# Minibinder mutants against an HPt domain-containing protein

The target is an HPt domain-containing protein.

Target sequence: MARRDLSGAVEFSRLEDFTLNDALVIEEVLNLFQQQAQLWAPLLEASHEGWRDAAHTIKGAASGIGAMKLSELAHAAEHGDVEGAPTRLERLKTGLDEALMDVAAYLHELQLKSLKG

Starting binder sequence: SDEEDDDIEEEARRILAQAQPIERLIGNRAIQMLREIGEAPPEEAERMERAFYSALRYLKEGDHSEPFRRFLDVFEELAERRLRRYRRRHGLR

Here is the predicted structure of the unmutated complex.
């Protein structure tokens, strides 16, 4: 069920393997990812002074949960010049949205699994 | 020695404190899981060890902050040392 609803933006198997499939730990990590995204995503605008710092933070968070495409997009945004930043940040925001959809779907599946018990 | 391994763990924790919040969470759980492997019976520990090293390998492939990359290097050394001591205690390879 969960695999059918996912776009492939996040390789959850990495997190599952490392945590020995401990659902509580997985939920904690993914909730923190959502919180970090909520905090930093509004700064992903070229007009904002801190857009490089926001991209840097998203990069590390993405790598931590196995969102490797998102991490690559964040790396490109962080290390690119100011002139190209609007384009790279738009791609980064799109990738972040895709990862967030996968995270939400995965967390929903974990909650359903917990209810079925 | 156990004292040397504890010193390495303390260094790993100091480095980890410099990483971003999600990386700190992952790293602290990794340290706890290594301890759990060390307390497991041999047949369980072998399976857990294989999964642990598989996960550690691909975690190191990520593009992480510099402090977390340093943590992973030190932590890998710690894991090798503690698992080697575990195997000696239980007469394993």
């Amino acid at each position: 069920m969960a695999r059918r609803d996912l776009s492939g933006a996040v390789e959850f198997s990495r997190l599952e393997d490392f945590t020995l499939n401990d659902a509580l730990v997985i939920e904690e990590v993914l909730n923190l990812f959502q919180q970090q995204a909520q905090l930093w995503a509004p700064l992903l605008e070229a007009s904002h002074e801190g857009w490089r710092d926001a991209a840097h933070t998203i990069k590390g968070a993405a790598s931590g949960i196995g969102a490797m495409k998102l991490s690559e997009l964040a790396h490109a945004a962080e290390h690119g010049d100011v002139e190209g930043a609007p384009t790279r940040l738009e791609r980064l925001k799109t990738g972040l949205d895709e990862a967030l959809m996968d995270v939400a779907a995965y967390l929903h599946e974990l909650q359903l699994k917990s209810l079925k018990g | 020695s156990d004292e040397e391994d504890d010193d390495i763990e303390e260094e790993a924790r100091r480095i980890l404190a410099q990483a971003q919040p999600i990386e700190r969470l992952i790293g602290n759980r990794a340290i706890q899981m290594l301890r759990e492997i060390g307390e497991a019976p041999p047949e369980e520990a072998e399976r857990m060890e294989r999964a642990f090293y598989s996960a550690l390998r691909y975690l190191k492939e990520g593009d992480h902050s510099e402090p977390f990359r340093r943590f992973l290097d030190v932590f890998e050394e710690l894991a090798e040392r503690r698992l080697r001591r575990y195997r000696r205690r239980h007469g394993l390879r």

Every structure here, and every gain, loss or tie, is computed rather than measured.

1. Q20S and L56F change binder Gln20, a loop residue resting on target Gly60, and Leu56 in helix 3, which grazes target Phe18. The mutant is inferior to the starting design by the score. It cannot be placed reliably on the target, so its contacts offer no explanation, and neither mutation can be blamed alone.

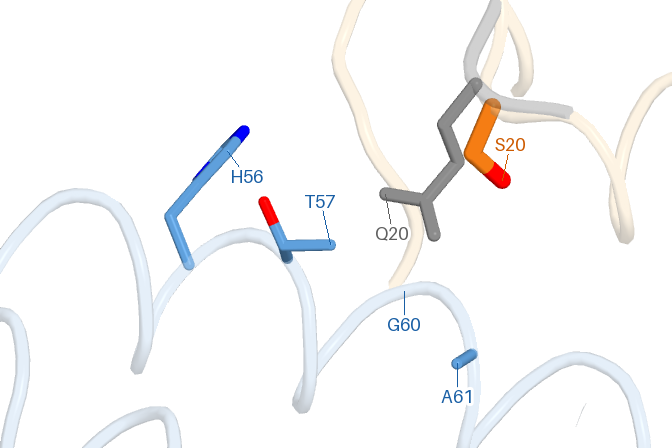
Q20S is shown near target His56, Thr57, Gly60 and Ala61, with the old side chain gray, the new one orange and target residues blue. Throughout, dashed lines are the polar contacts of just the one model drawn; a bond that most other predictions lack is treated as absent in the text.

2. R29L replaces Arg29 in binder helix 2, which lies against target Val25 and forms a salt bridge with Glu28. The predicted effect is negative, and the binding mode becomes uncertain. Leucine cannot pair with a carboxylate, so the missing charge is a plausible cause.

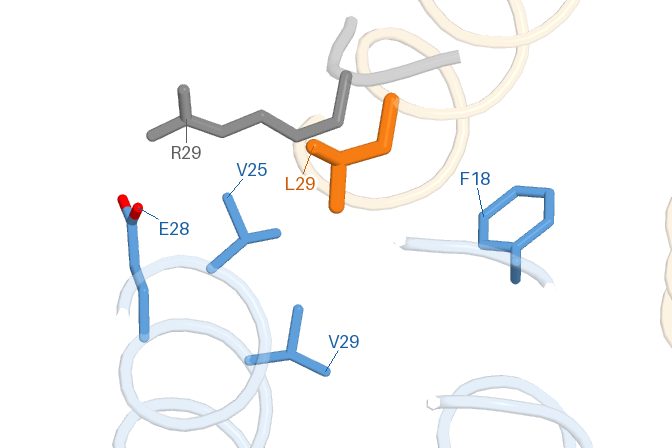
R29L is shown with target Phe18, Val25, Glu28 and Val29.

3. Q20T changes only the binder's loop glutamine over target Gly60. This mutant is predicted to bind worse than the start. No dependable complex emerges, but a short, branched threonine may fail to cover the surface that glycine leaves open.

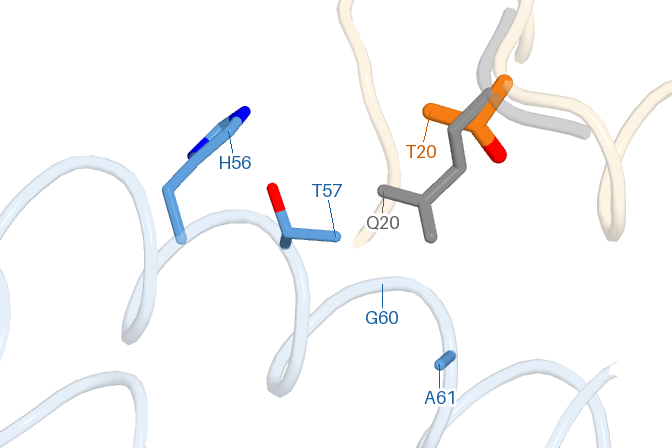
Q20T appears beside target His56, Thr57, Gly60 and Ala61.

4. R29M puts methionine in place of the binder arginine that meets target Val25 and Glu28. By the score it is inferior, and the start remains the current lead. Its placement is again uncertain, though the result suggests that a long, flexible chain is not enough without arginine's charged tip.

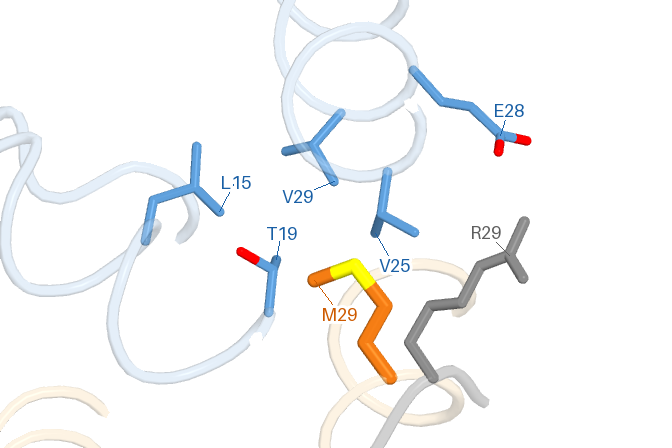
R29M is drawn with target Leu15, Thr19, Val25, Glu28 and Val29.

5. M33F and F52L alter binder Met33 in helix 2, which contacts target Leu20, and Phe52 in helix 3, which has no consistent target contact. The predicted effect is positive, and the mutant becomes the current lead. Phe33 rests on Leu20, and Leu52 brushes it. Binder Ile22 gains target Gly64 and binder Arg29 gains Thr19 and Asp22, while some packing against target Leu32 and Phe18 disappears. Moving the aromatic bulk between helices may reseat the binder around Leu20, but the two contributions cannot be separated.

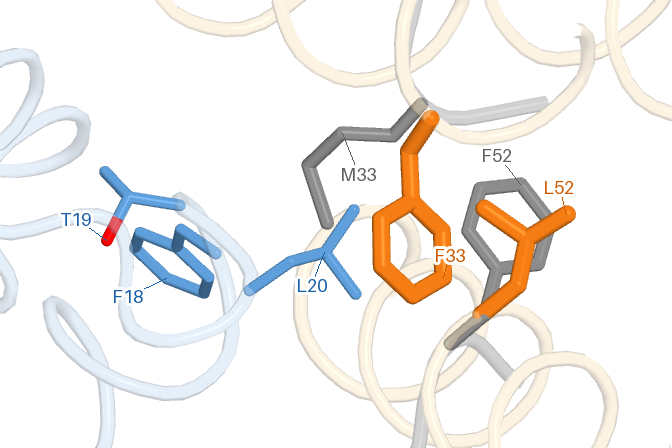
M33F and F52L are shown with target Phe18, Thr19 and Leu20.

6. A55I enlarges Ala55 in binder helix 3, which touches target Leu20 in the current lead. The mutant is predicted to bind far worse. Its position on the target is unresolved; one reasonable inference is that branched isoleucine does not fit where a methyl group did.

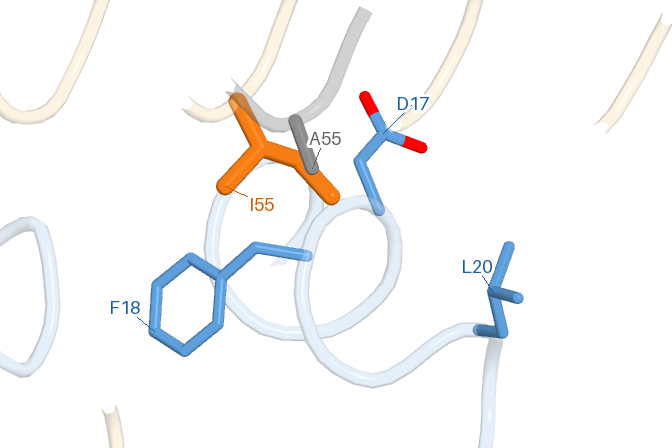
A55I appears with target Asp17, Phe18 and Leu20.

7. R29Y replaces binder Arg29, which now contacts target Thr19 and Val25 and makes its salt bridge with Asp22. The effect is predicted to be negative. Tyrosine lies against target Phe18, Thr19 and Val25 and hydrogen bonds to the Thr19 backbone, while nearby packing shifts. These contacts apparently do not repay the lost salt bridge, in line with the other uncharged replacements here.

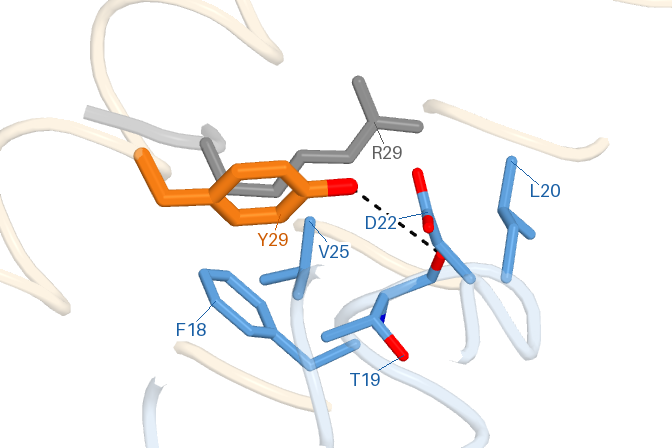
R29Y is drawn among target Phe18, Thr19, Leu20, Asp22 and Val25.

8. A30L extends Ala30 in binder helix 2, which only skims target Leu20. The mutant is superior by the score and is carried forward. Leucine makes light contact with target Phe18 and Leu20, and binder Ser54 and the Ala55 backbone gain hydrogen bonds to target Asp17. The benefit may therefore be indirect, through the seating of helix 3.

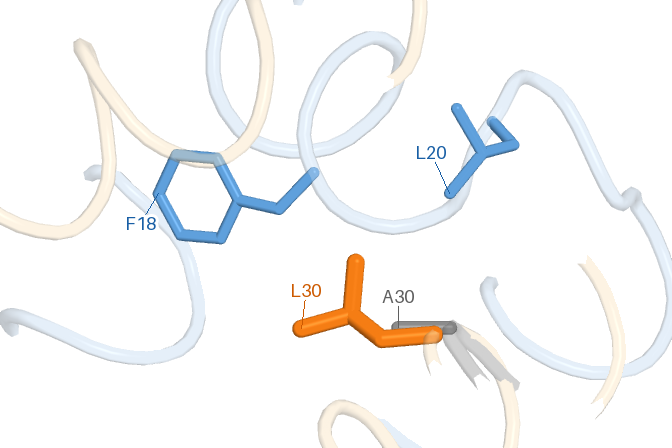
A30L is shown beside target Phe18 and Leu20.

9. A51V adds two methyl groups to Ala51 in binder helix 3, just within reach of target Asp17 and Leu20. The predicted effect is strongly negative. Valine meets Leu20 more fully, but the bonds from binder Ser54 and Ala55 to Asp17 vanish. The extra bulk probably props the helix away from the target.

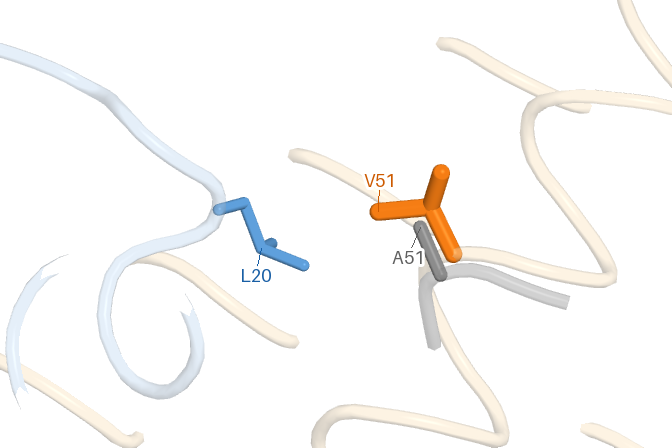
A51V appears next to target Leu20.

10. Y58N replaces Tyr58 in binder helix 3, which lies across target Arg14, Asp17 and Phe18. This mutant is predicted to bind far better and becomes the current lead. Asn58 keeps the Phe18 contact, hydrogen bonds to Asp17 and makes a backbone hydrogen bond to Arg14. Binder Arg29 adds a bond to the target's Thr19 backbone, and both it and Ala55 settle against target Leu20. Removing the large ring may let the binder fit more closely along this partly charged stretch.

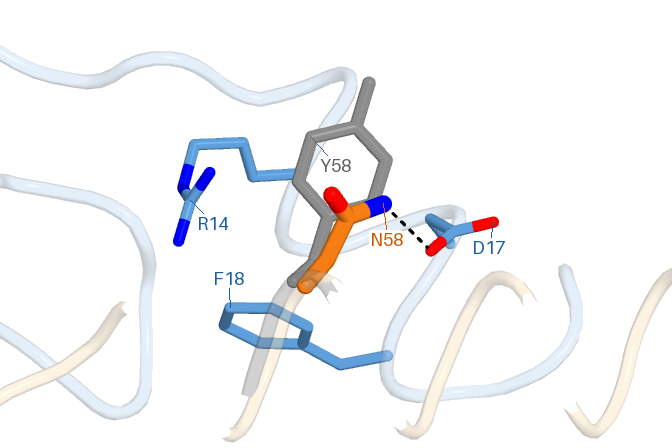
Y58N is shown with target Arg14, Asp17 and Phe18.

11. S54H changes Ser54 in binder helix 3, a hydrogen bond partner of target Asp17. The predicted effect is neutral, so serine stays. Histidine also bonds to Asp17 and leans against it, while the binder loses its Ala55 backbone bond to Asp17 and its Arg29 contact with target Leu20. These changes may roughly cancel.

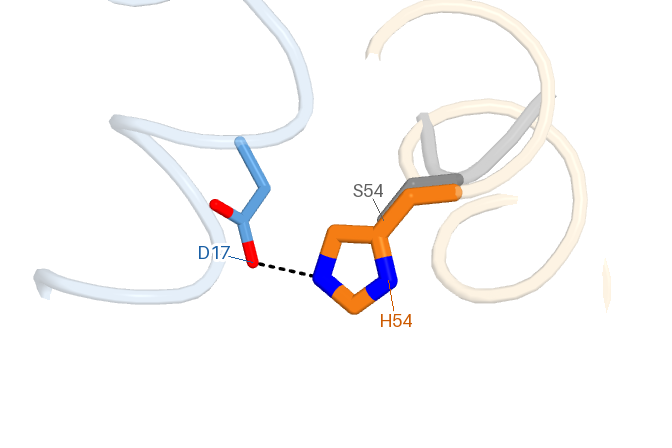
S54H is drawn beside target Asp17.

12. F33Y adds a hydroxyl to binder Phe33, which rests on target Leu20. The mutant is about level by the score and is not kept. Tyrosine makes the same contact, suggesting that the ring does the work.

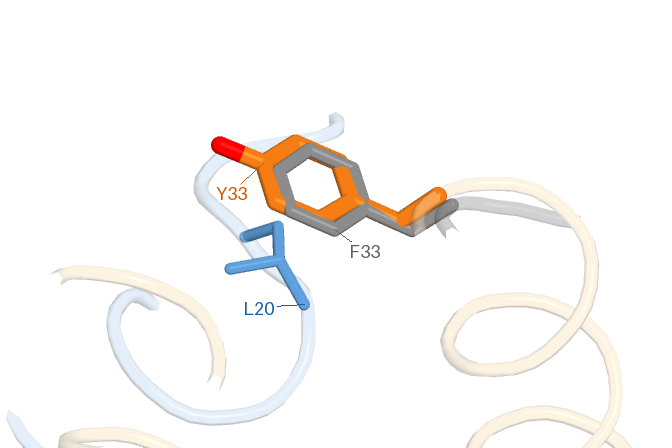
F33Y is shown next to target Leu20.

13. D2S and D63G remove two binder carboxylates. Asp2 in helix 1 has no lasting target contact, whereas loop residue Asp63 forms a salt bridge with target Lys59 and a backbone hydrogen bond to Ser63. Predicted binding is essentially unchanged, and the current lead stands. Ser2 remains off the interface, and Gly63 keeps only the backbone bond, so the salt bridge appears dispensable, at least in this pairing.

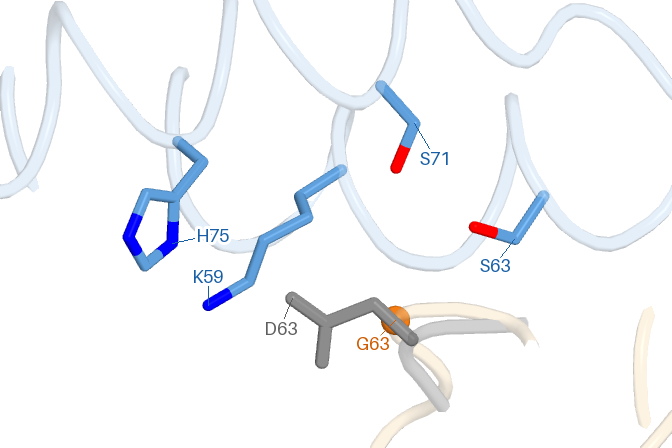
D63G appears with target Lys59, Ser63, Ser71 and His75.

14. A55I is now made in a lead whose Ala55 touches target Phe18 and Leu20 and bonds through its backbone to Asp17. The mutant is far inferior by the score. Isoleucine contacts all three, but that bond is gone, along with binder Ser54's bond to Asp17. Binder Arg29 also loses target Val25 and its bond to the Thr19 backbone. As in mutant 6, the site seems too tight for isoleucine.

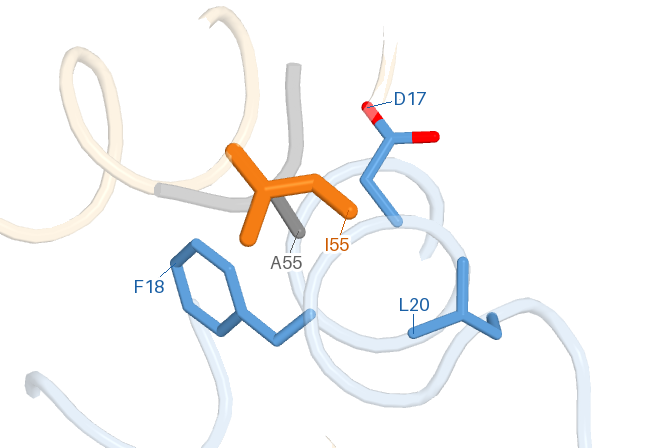
A55I is drawn with target Asp17, Phe18 and Leu20.

15. I22S and G62V change Ile22 in binder helix 2, nestled among target Leu32, Phe33, Ala61 and Gly64, and the binder's loop residue Gly62, which grazes target Arg14, Ser63 and Met68. The mutant is predicted to bind much worse. Ser22 only brushes target Val29, Leu32 and Gly64, while Val62 presses on Phe18, Ser63 and Met68. Binder Ile26 and Arg29 lose target Gly64 and Thr19, respectively. Emptying a hydrophobic pocket is a likely cause, though valine could also strain the loop.

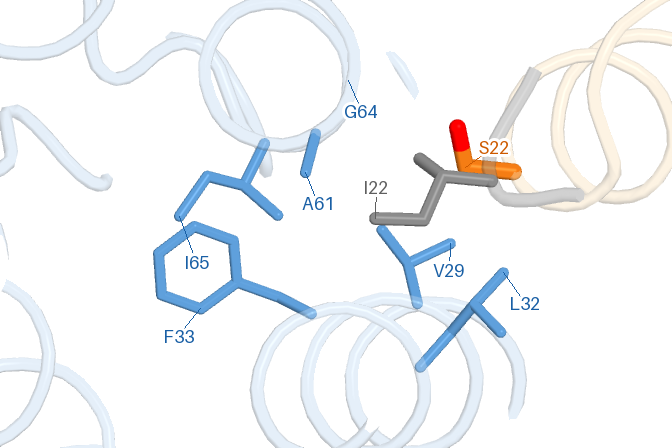
I22S is shown among target Val29, Leu32, Phe33, Ala61, Gly64 and Ile65.

16. L52F and L59R alter binder helix 3, where Leu52 skims target Leu20 and Leu59 lies against Phe18. Together they have a strongly negative predicted effect. Both new residues keep those partners, but binder Ile26, Arg29 and Ser54 lose interactions with target Gly64, Leu20 and Asp17, respectively. A charge may be poorly tolerated in the nonpolar cluster around Phe18, although the restored Phe52 could contribute.

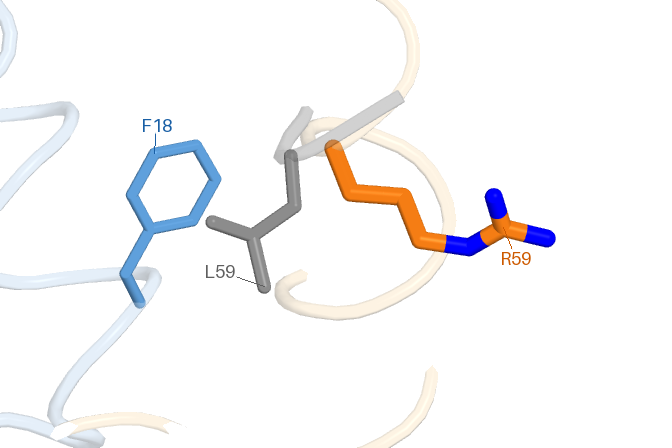
L59R appears beside target Phe18.

17. N58S shortens binder Asn58, which touches target Phe18 and hydrogen bonds to Asp17 and, through its backbone, Arg14. The mutant is comparable by the score, and asparagine is retained. Serine preserves the Arg14 and Phe18 interactions, but binder positions 54 and 58 no longer bond to Asp17, and binder Arg29 loses its Thr19 backbone bond and Leu20 contact. The gain in mutant 10 thus probably owes more to smaller size than to asparagine's side-chain bond.

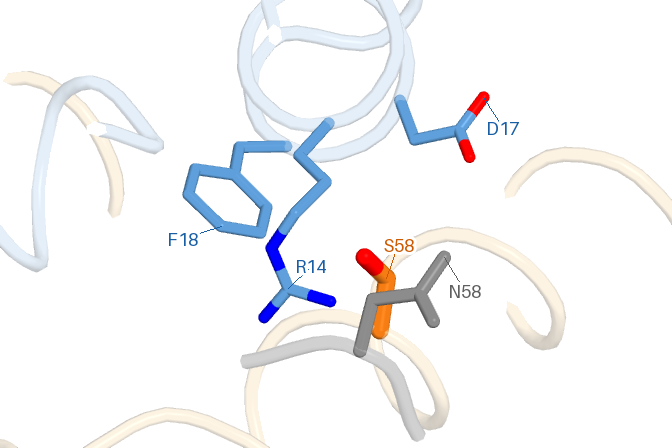
N58S is shown with target Arg14, Asp17 and Phe18.

The best design overall is mutant 10, which carries A30L, M33F, F52L and Y58N. It has a confidently modelled interface and is predicted to bind far better than the start.

Final binder sequence: SDEEDDDIEEEARRILAQAQPIERLIGNRLIQFLREIGEAPPEEAERMERALYSALRNLKEGDHSEPFRRFLDVFEELAERRLRRYRRRHGLR

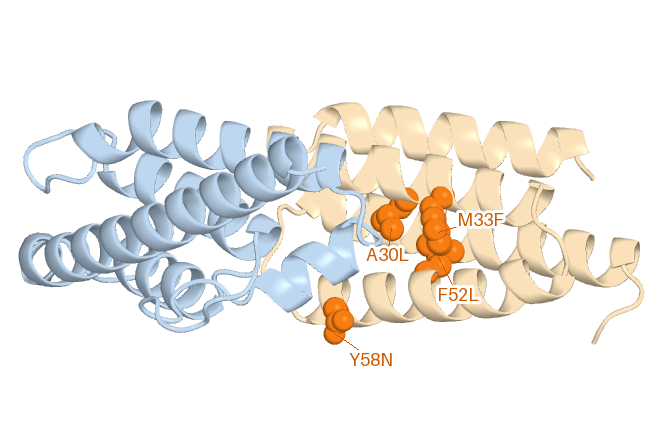
The whole final complex shows the target in pale blue and the binder in pale orange, with side chains that differ from the start as orange spheres.

The predictions favor a binder that covers two nonpolar areas of the target. Binder Ile22 fills the pocket formed by target Leu32, Phe33, Ala61 and Gly64, with binder Pro21 and Leu25 nearby. Binder Ile26, Phe33, Ala55 and Leu59 surround target Phe18 and Leu20. Leucine is preferred to alanine at binder position 30, and either phenylalanine or tyrosine serves at 33 alongside Leu52.

Among the binder's polar positions, the predictions favor arginine at 29, paired with target Asp22, and a small residue such as asparagine or serine at 58, next to target Arg14 and Asp17. Position 54 accepts serine or histidine, and the charge at 63 seems optional.

They argue against larger branched residues in place of binder Ala51 and Ala55, uncharged replacements for Arg29, and shortening Gln20. Polar or charged residues at binder positions 22 and 59 also look unfavorable, though that evidence comes only from double mutants.